The starting design is a 64-residue minibinder that lays two helices against a zinc-finger domain-containing protein from Acidimicrobiales.

Starting design: SNSSDSDDEIKKILERKYDAFFKGREEAIEKLKKSGDGDDKIIKRRIEKAKEILELIEEAIEAL

Target, possibly one domain of the full protein: MTEHRSIDSELIEALTAAGDPYLSCDDCFEQTDVAVESLLATDGHLDDPFRVHLLRCPACHDEAVSLAELIGPELGLTPTEATARLDAELVREGAP

Co-folded model of the target and the binder:
């Protein structure tokens, strides 16, 4: 779904974005499988540090989206439904 | 490549990000494989996506 076209300053800023003060990218990666599967299987919530990290880190967010697309069909969701559930949870408390 | 002080600093940030990302993902994937509960499809997808992100960082470094 997410495609890059050319390398520009916007992409460089996204790639150089600082990590989350609560959760490192490595900690996030280690939790992603369990967090995404639990969210999709139980209709539950993401832990706040993990949720905030995905809001602030495009790389970790893209990894979580990719995983939701893979896990969702095993739980009866389409890939689009799974990624929509993930993104809705990310913004749940911080409505625009 | 064209040199400038600004570009050199951005390249250093990207190189550090690449190294940290690569090492962290490599270690985390090994833990998943050793846990015995890892789904092979999930592990493969995680590896493929990590590779895609690393390639984007490399392309960004080359663009500078």
């Amino acid at each position: 779904m997410t495609e890059h076209r050319s390398i520009d300053s916007e992409l460089i800023e996204a790639l150089t974005a600082a990590g989350d003060p609560y959760l490192s990218c490595d900690d996030c990666f280690e939790q992603t499988d369990v967090a995404v599967e639990s969210l999709l299987a139980t209709d539950g919530h993401l832990d706040d540090p993990f949720r905030v990290h995905l809001l602030r880190c495009p790389a970790c967010h893209d990894e979580a989206v990719s995983l939701a697309e893979l896990i969702g069909p095993e739980l009866g969701l389409t890939p689009t439904e799974a990624t929509a559930r993930l993104d809705a949870e990310l913004v749940r408390e911080g409505a625009p | 490549s064209n040199s400038s002080d600004s570009d050199d600093e951005i390249k250093k940030i990207l190189e550090r990000k690449y190294d940290a990302f690569f090492k962290g993902r490599e270690e985390a994937i090994e833990k998943l494989k050793k846990s015995g509960d890892g789904d092979d499809k999930i592990i493969k997808r995680r590896i493929e996506k990590a590779k895609e992100i690393l390639e984007l960082i490399e392309e960004a470094i080359e663009a500078l």

All complexes here are computed models, and all binding outcomes are predictions rather than measurements. Residues belong to the binder unless identified as the target's.

On the first helix, Ile13 and Leu14 rest against target Thr16, while Arg25 forms salt bridges with target Asp26 and Glu63. On the second, Lys41, Arg46 and Lys49 pair with target Glu74, Asp33 and Asp62, respectively. Farther along, the binder meets a hydrophobic patch comprising target Ile7, Ile12 and Leu15. This design is the first reference, the best design so far against which each mutant is judged.

## Mutant 1

Q: What follows from changing isoleucine 10 to glutamine, lysine 31 to arginine and arginine 46 to phenylalanine?

A: Predicted binding is weaker, so the reference stays. Arg46 normally pairs with target Asp33 and hydrogen-bonds to the backbone of target Phe29. A phenylalanine side chain can do neither, a plausible cost, although the mutant cannot be placed reliably.

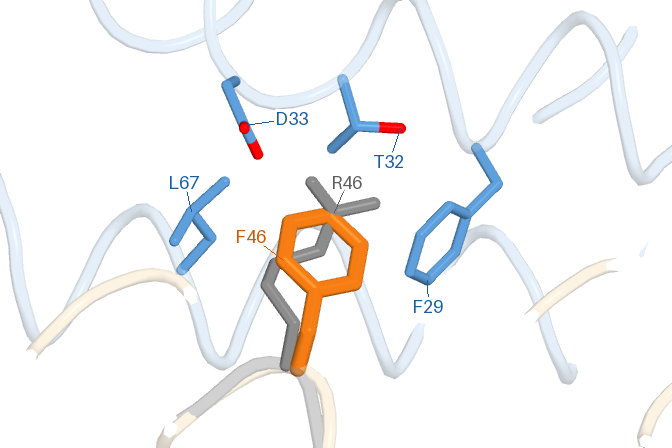
Arginine 46 (old side chain, gray) to phenylalanine (new, orange) is overlaid on the earlier pose beside target Phe29 and Asp33 (blue). Throughout, dashed lines are the polar contacts of just the one model drawn; the text goes by what most predictions agree on, which may be fewer bonds.

## Mutant 2

Q: What about arginine 25 to asparagine with leucine 56 to glutamate?

A: The pair is expected to reduce affinity and is dropped. Its binding geometry is uncertain, but short, neutral asparagine cannot reproduce Arg25's salt bridges, and glutamate would bring charge near target Ile7, Leu11 and Leu15. Either could matter.

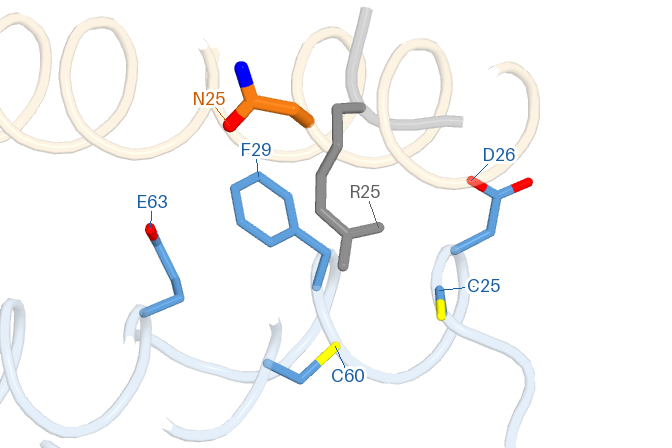
Arginine 25 to asparagine appears with target Cys25, Asp26, Phe29 and Glu63.

## Mutant 3

Q: How do arginine 46 to glutamate, alanine 50 to serine and leucine 64 to serine fare?

A: Predicted binding is much weaker, and none is kept. No dependable complex emerges. Glu46 would probably repel target Asp33, while Ser64 would offer target Ile12 less hydrophobic surface than leucine does. The original Ala50 only grazes target Glu63.

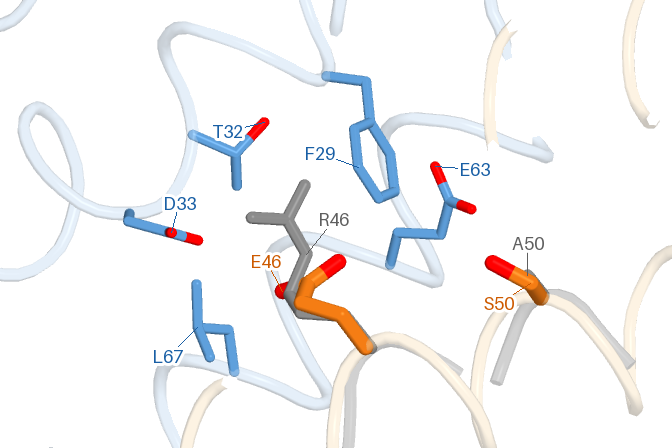
Arginine 46 to glutamate and alanine 50 to serine are overlaid on the earlier pose near target Phe29, Asp33 and Glu63.

## Mutant 4

Q: What comes of leucine 32 to glutamine and alanine 60 to glutamine?

A: They are expected to reduce affinity greatly and are discarded. Leu32 lightly touches target Asp33, and Ala60 lies just against target Ile7, Ile12 and Leu15. A larger, polar residue may fit that patch poorly, though the mutant's placement is too uncertain to tell.

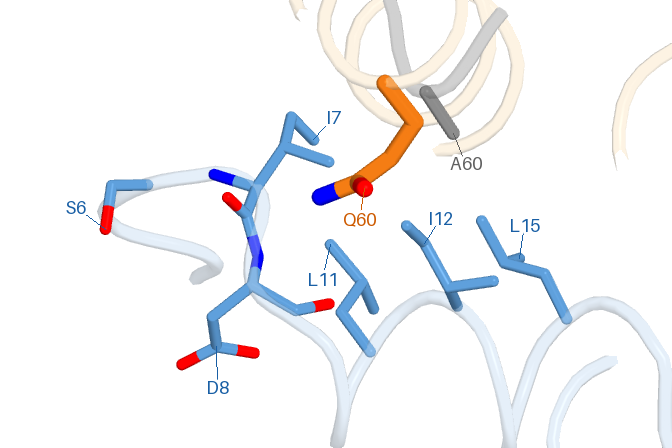
Alanine 60 to glutamine is overlaid on the earlier pose near target Ile7, Ile12 and Leu15.

## Mutant 5

Q: What happens with lysine 23 to arginine, isoleucine 29 to lysine and isoleucine 57 to leucine?

A: Predicted binding is much stronger, and all three enter the reference. Arg23 forms a salt bridge with target Asp26, where lysine had no lasting partner. Position 29 leaves target Phe29, and position 57 loosens against target Leu15.

Elsewhere, Ala20 settles against target Cys25 and Asp26, and Phe21 against target Cys25, while Arg25 loses its salt bridges and its packing with target Phe29. The gain may reflect this rearrangement along the first helix, but no edit can be credited alone.

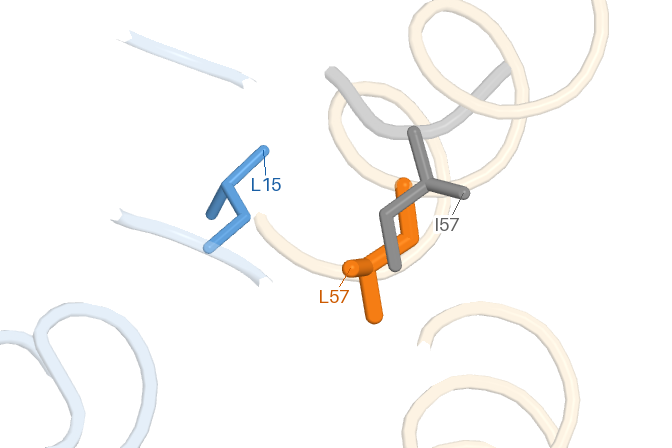
Isoleucine 57 to leucine appears beside target Leu15.

## Mutant 6

Q: What is the effect of isoleucine 10 to lysine with glutamate 27 to lysine?

A: The pair is expected to enhance affinity and is carried forward. Lys10 keeps isoleucine's contact with target Thr16 and adds a salt bridge to target Glu13. Glu27 sat near the like charge of target Glu30, with which Lys27 now pairs. Both edits appear to complement the acidic surface.

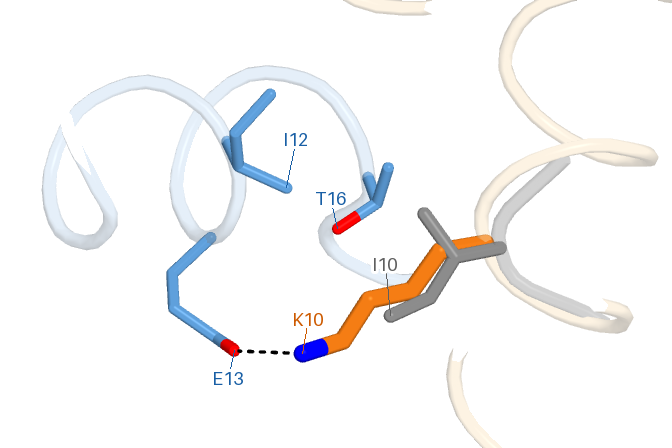
Isoleucine 10 to lysine is shown with target Ile12, Glu13 and Thr16.

## Mutant 7

Q: How does the binder respond to glycine 24 to valine and isoleucine 53 to lysine?

A: Predicted binding is far weaker, so the reference stands. Without a trustworthy pose, the reasons are tentative. Valine may crowd target Phe29, which Gly24 just brushes, and lysine may fit poorly where Ile53 nestles against target Ala59 and Glu63, despite the nearby negative charge.

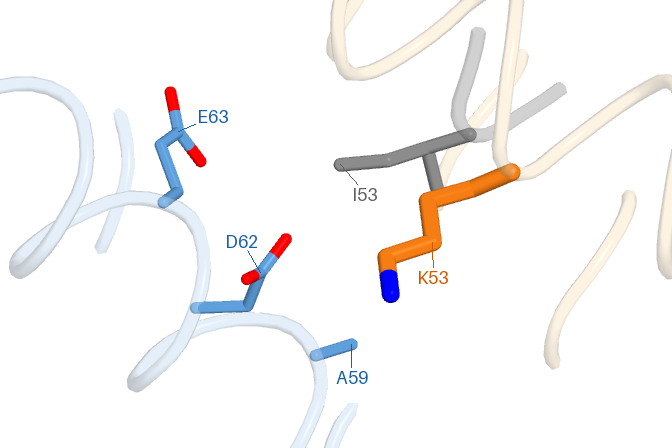
Isoleucine 53 to lysine appears with target Ala59, Asp62 and Glu63.

## Mutant 8

Q: What do lysine 27 to arginine and glutamate 55 to arginine do?

A: Predicted binding is about the same, and neither is adopted. Arg27 preserves the salt bridge to target Glu30 and adds packing there, suggesting that either positive residue serves. Position 55 has no persistent contact before or after.

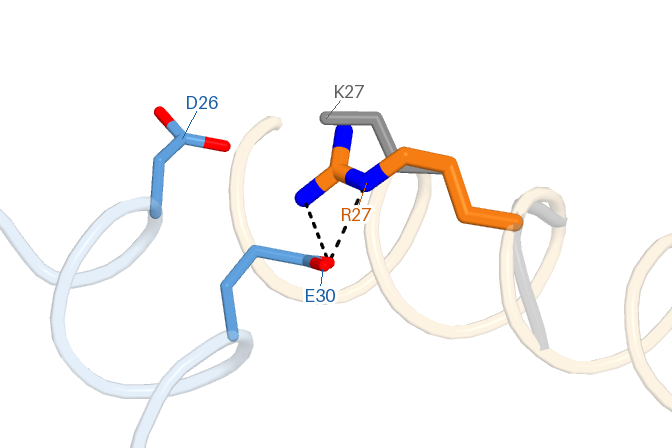
Lysine 27 to arginine is shown near target Asp26 and Glu30.

## Mutant 9

Q: What about arginine 23 to tryptophan with arginine 46 to glutamate?

A: This is expected to reduce affinity sharply, so both arginines stay. In the reference, Arg23 pairs with target Asp26, and Arg46 now with target Glu63. The mutant has no reliable pose, but neither replacement could maintain those salt bridges.

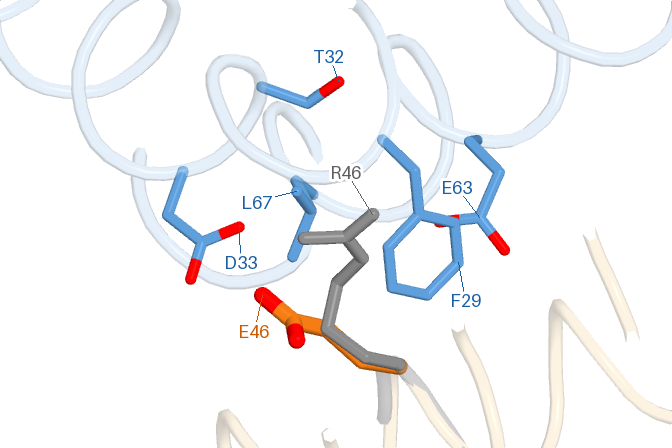
Arginine 46 to glutamate is overlaid on the earlier pose beside target Phe29, Asp33 and Glu63.

## Mutant 10

Q: What follows from lysine 49 to threonine and leucine 56 to methionine?

A: Predicted binding is stronger, making this the reference. Thr49 trades a salt bridge with target Asp62 for a hydrogen bond to target Ser66. Flexible Met56 retains leucine's contact with target Leu15 and also reaches target Leu11 and Ala59. Together these apparently outweigh the contacts that Phe21 and Ala50 lose with target Glu63, and Ala63 with target Ile7.

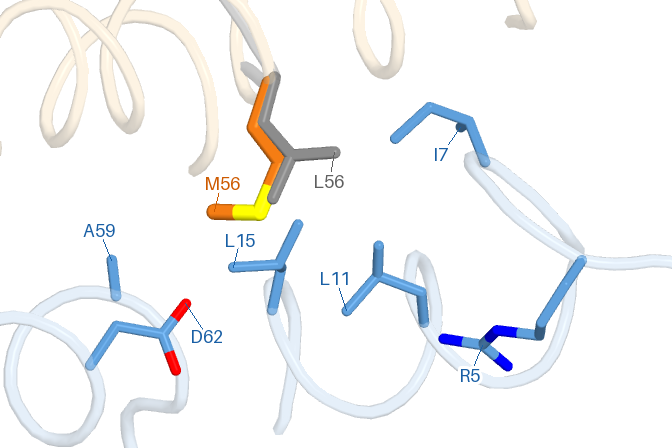
Leucine 56 to methionine appears among target Leu11, Leu15 and Ala59.

## Mutant 11

Q: How do lysine 10 to arginine and arginine 45 to glutamate fare?

A: They are expected to reduce affinity and are dropped. Arg10 still touches target Thr16 but lacks the salt bridge to target Glu13. Glu45 keeps contact with target Leu70 and a hydrogen bond to target Ser66, yet loses the bond to that serine's backbone. Either loss could contribute.

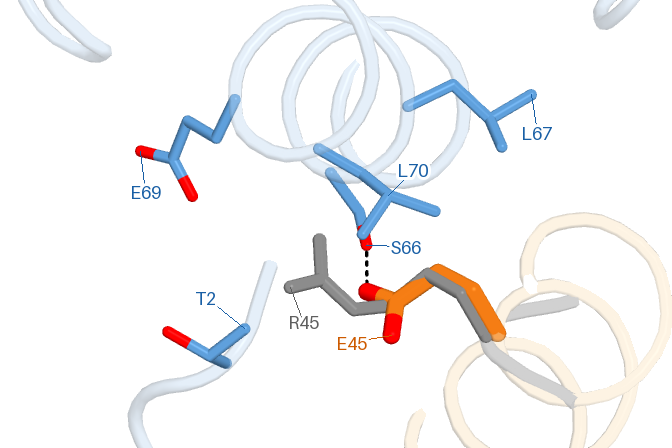
Arginine 45 to glutamate is shown with target Ser66, Glu69 and Leu70.

## Mutant 12

Q: What happens with lysine 27 to tyrosine and leucine 57 to tyrosine?

A: Predicted binding is weaker, and the reference holds. Tyr57 keeps target Leu15 and adds target Ala59, while Lys17 and Phe21 also gain contacts. Tyr27, however, gives up the salt bridge to target Glu30, which may cost more than those additions return.

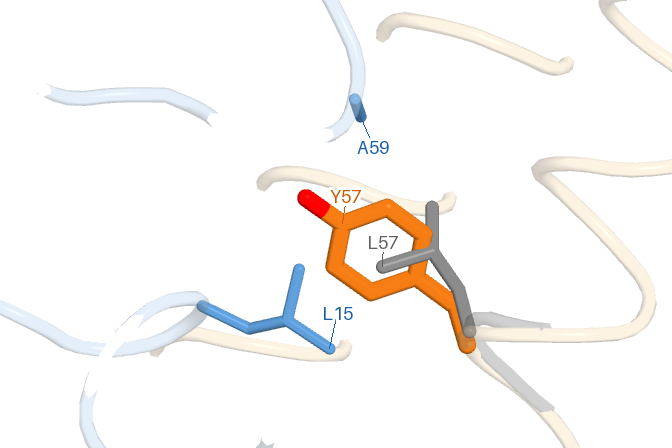
Leucine 57 to tyrosine appears beside target Leu15 and Ala59.

## Mutant 13

Q: What comes of glutamate 59 to lysine and alanine 63 to leucine?

A: Expected affinity is essentially unchanged, so neither is kept. Position 59 rests on target Ile7 with either charge. Leu63 meets target Ile7 and Ile12 more fully than alanine does, without evident benefit.

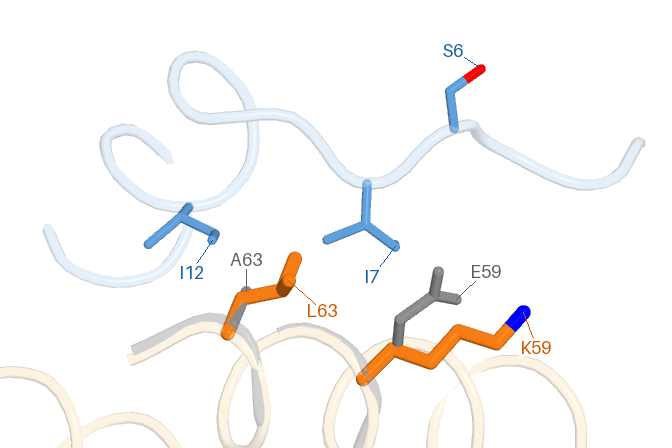
Alanine 63 to leucine and glutamate 59 to lysine are shown near target Ile7 and Ile12.

## Mutant 14

Q: What is the effect of glutamate 9 to arginine with alanine 50 to leucine?

A: The pair is expected to reduce affinity and is set aside. Position 9 stays out of contact. Leu50 keeps target Phe29 and adds target Glu63, but Phe21 loses its hold on target Phe29. The bulkier leucine may displace that aromatic contact, a cost apparently not repaid by Arg45's new salt bridge to target Glu69.

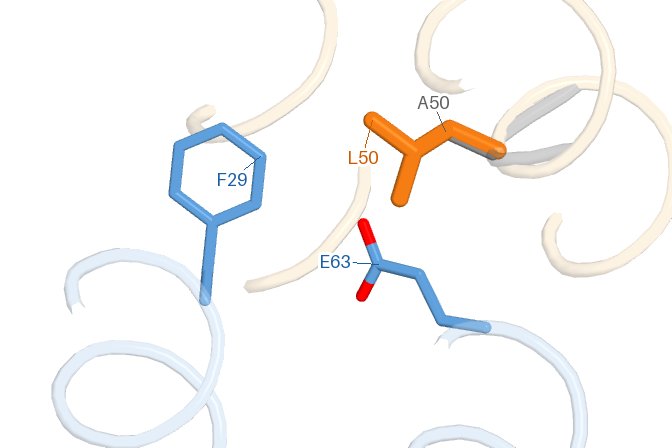
Alanine 50 to leucine appears with target Phe29 and Glu63.

## Mutant 15

Q: What do aspartate 5 to isoleucine and aspartate 37 to glycine do?

A: Predicted binding hardly moves, and the reference remains. Neither aspartate has a lasting target contact. Ile5 merely skims target Thr16, and Gly37, in the loop, stays unengaged.

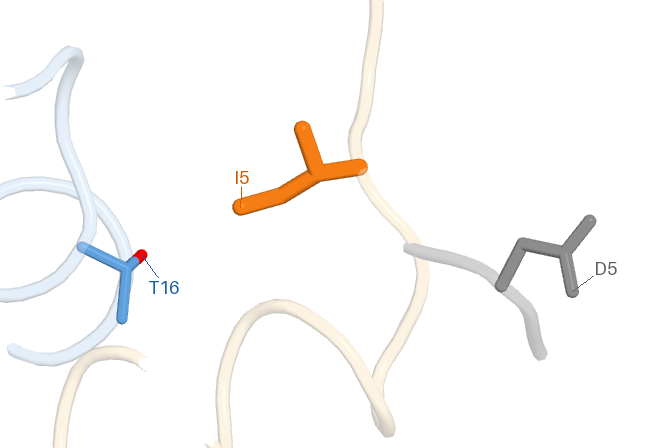
Aspartate 5 to isoleucine is shown near target Thr16, with the old binder overlaid on the new pose.

## Mutant 16

Q: How does the binder respond to isoleucine 13 to methionine and lysine 17 to leucine?

A: Predicted binding is much weaker, so both are discarded. Position 13 still meets target Thr16, and Leu17 retains target Cys25 while adding target Leu15. Phe21 loses contact with target Cys25, but these changes do not readily explain so large a drop.

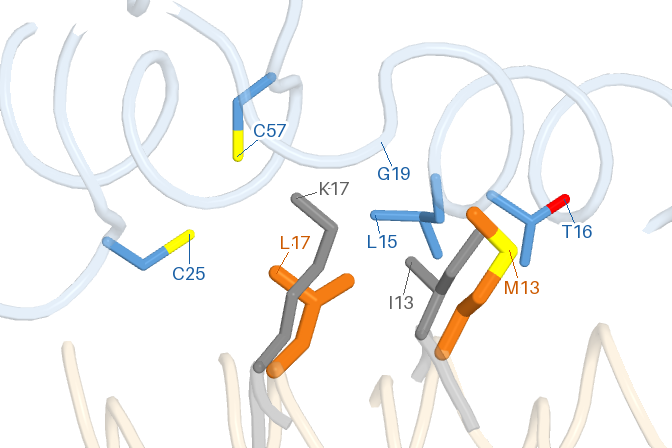
Lysine 17 to leucine and isoleucine 13 to methionine appear with target Leu15, Thr16 and Cys25.

## Mutant 17

Q: What about glutamate 15 to arginine with glutamate 26 to glutamine?

A: Expected affinity stays about level, and neither is adopted. Both first-helix positions lack persistent target contacts before and after, suggesting that extra positive charge does little without a partner.

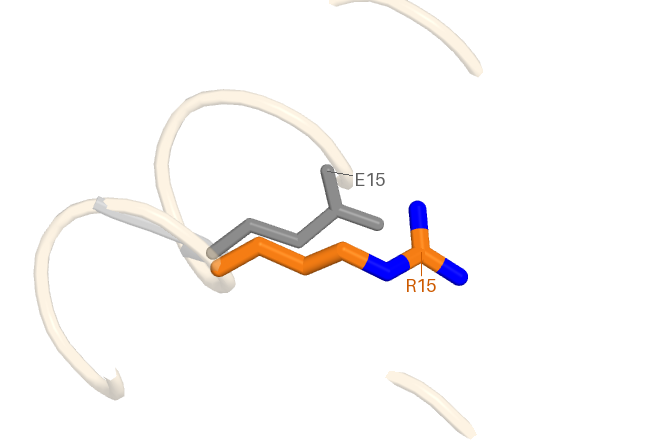
Glutamate 15 to arginine is shown with no target residue close enough to draw.

## What the target wants

The best design overall is mutant 10, which carries the edits of mutants 5, 6 and 10. Its modelled interface is confident, and its predicted binding is much stronger than the starting design's.

Final design: SNSSDSDDEKKKILERKYDAFFRGREKAKEKLKKSGDGDDKIIKRRIETAKEILEMLEEAIEAL

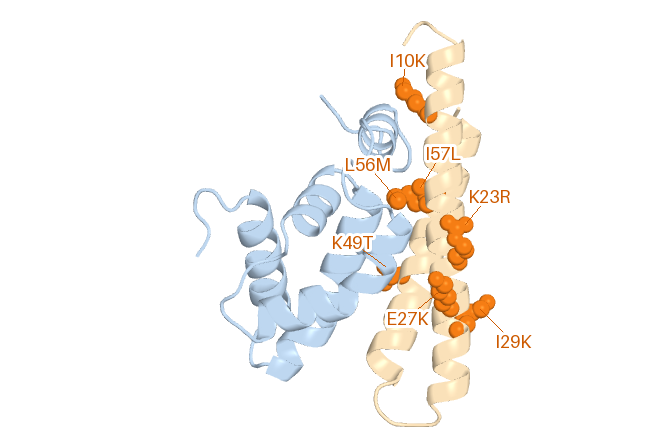
The final complex shows the target in pale blue and the binder in pale orange, with side chains that differ from the start as orange spheres.

The predictions favor positive side chains placed opposite particular acids: Lys10, Arg23, Lys27, Lys41 and Arg46 meet target Glu13, Asp26, Glu30, Glu74 and Glu63, respectively. Arg45 and Thr49 supply hydrogen bonds to target Ser66.

They also favor well-fitted nonpolar surfaces: aromatic Phe21 against target Cys25 and Phe29, Ile53 against target Ala59, and Leu14, Met56 and Leu57 around target Leu15. Small residues appear to suit positions 24, 50 and 60, and Ile13 and Lys17 are best retained.

Since every mutant combines edits, individual preferences remain inferences. Still, the predictions argue against replacing Arg46, removing the positive charge at position 23 or 27, placing glutamate at 45, or introducing charge at 53 or 56.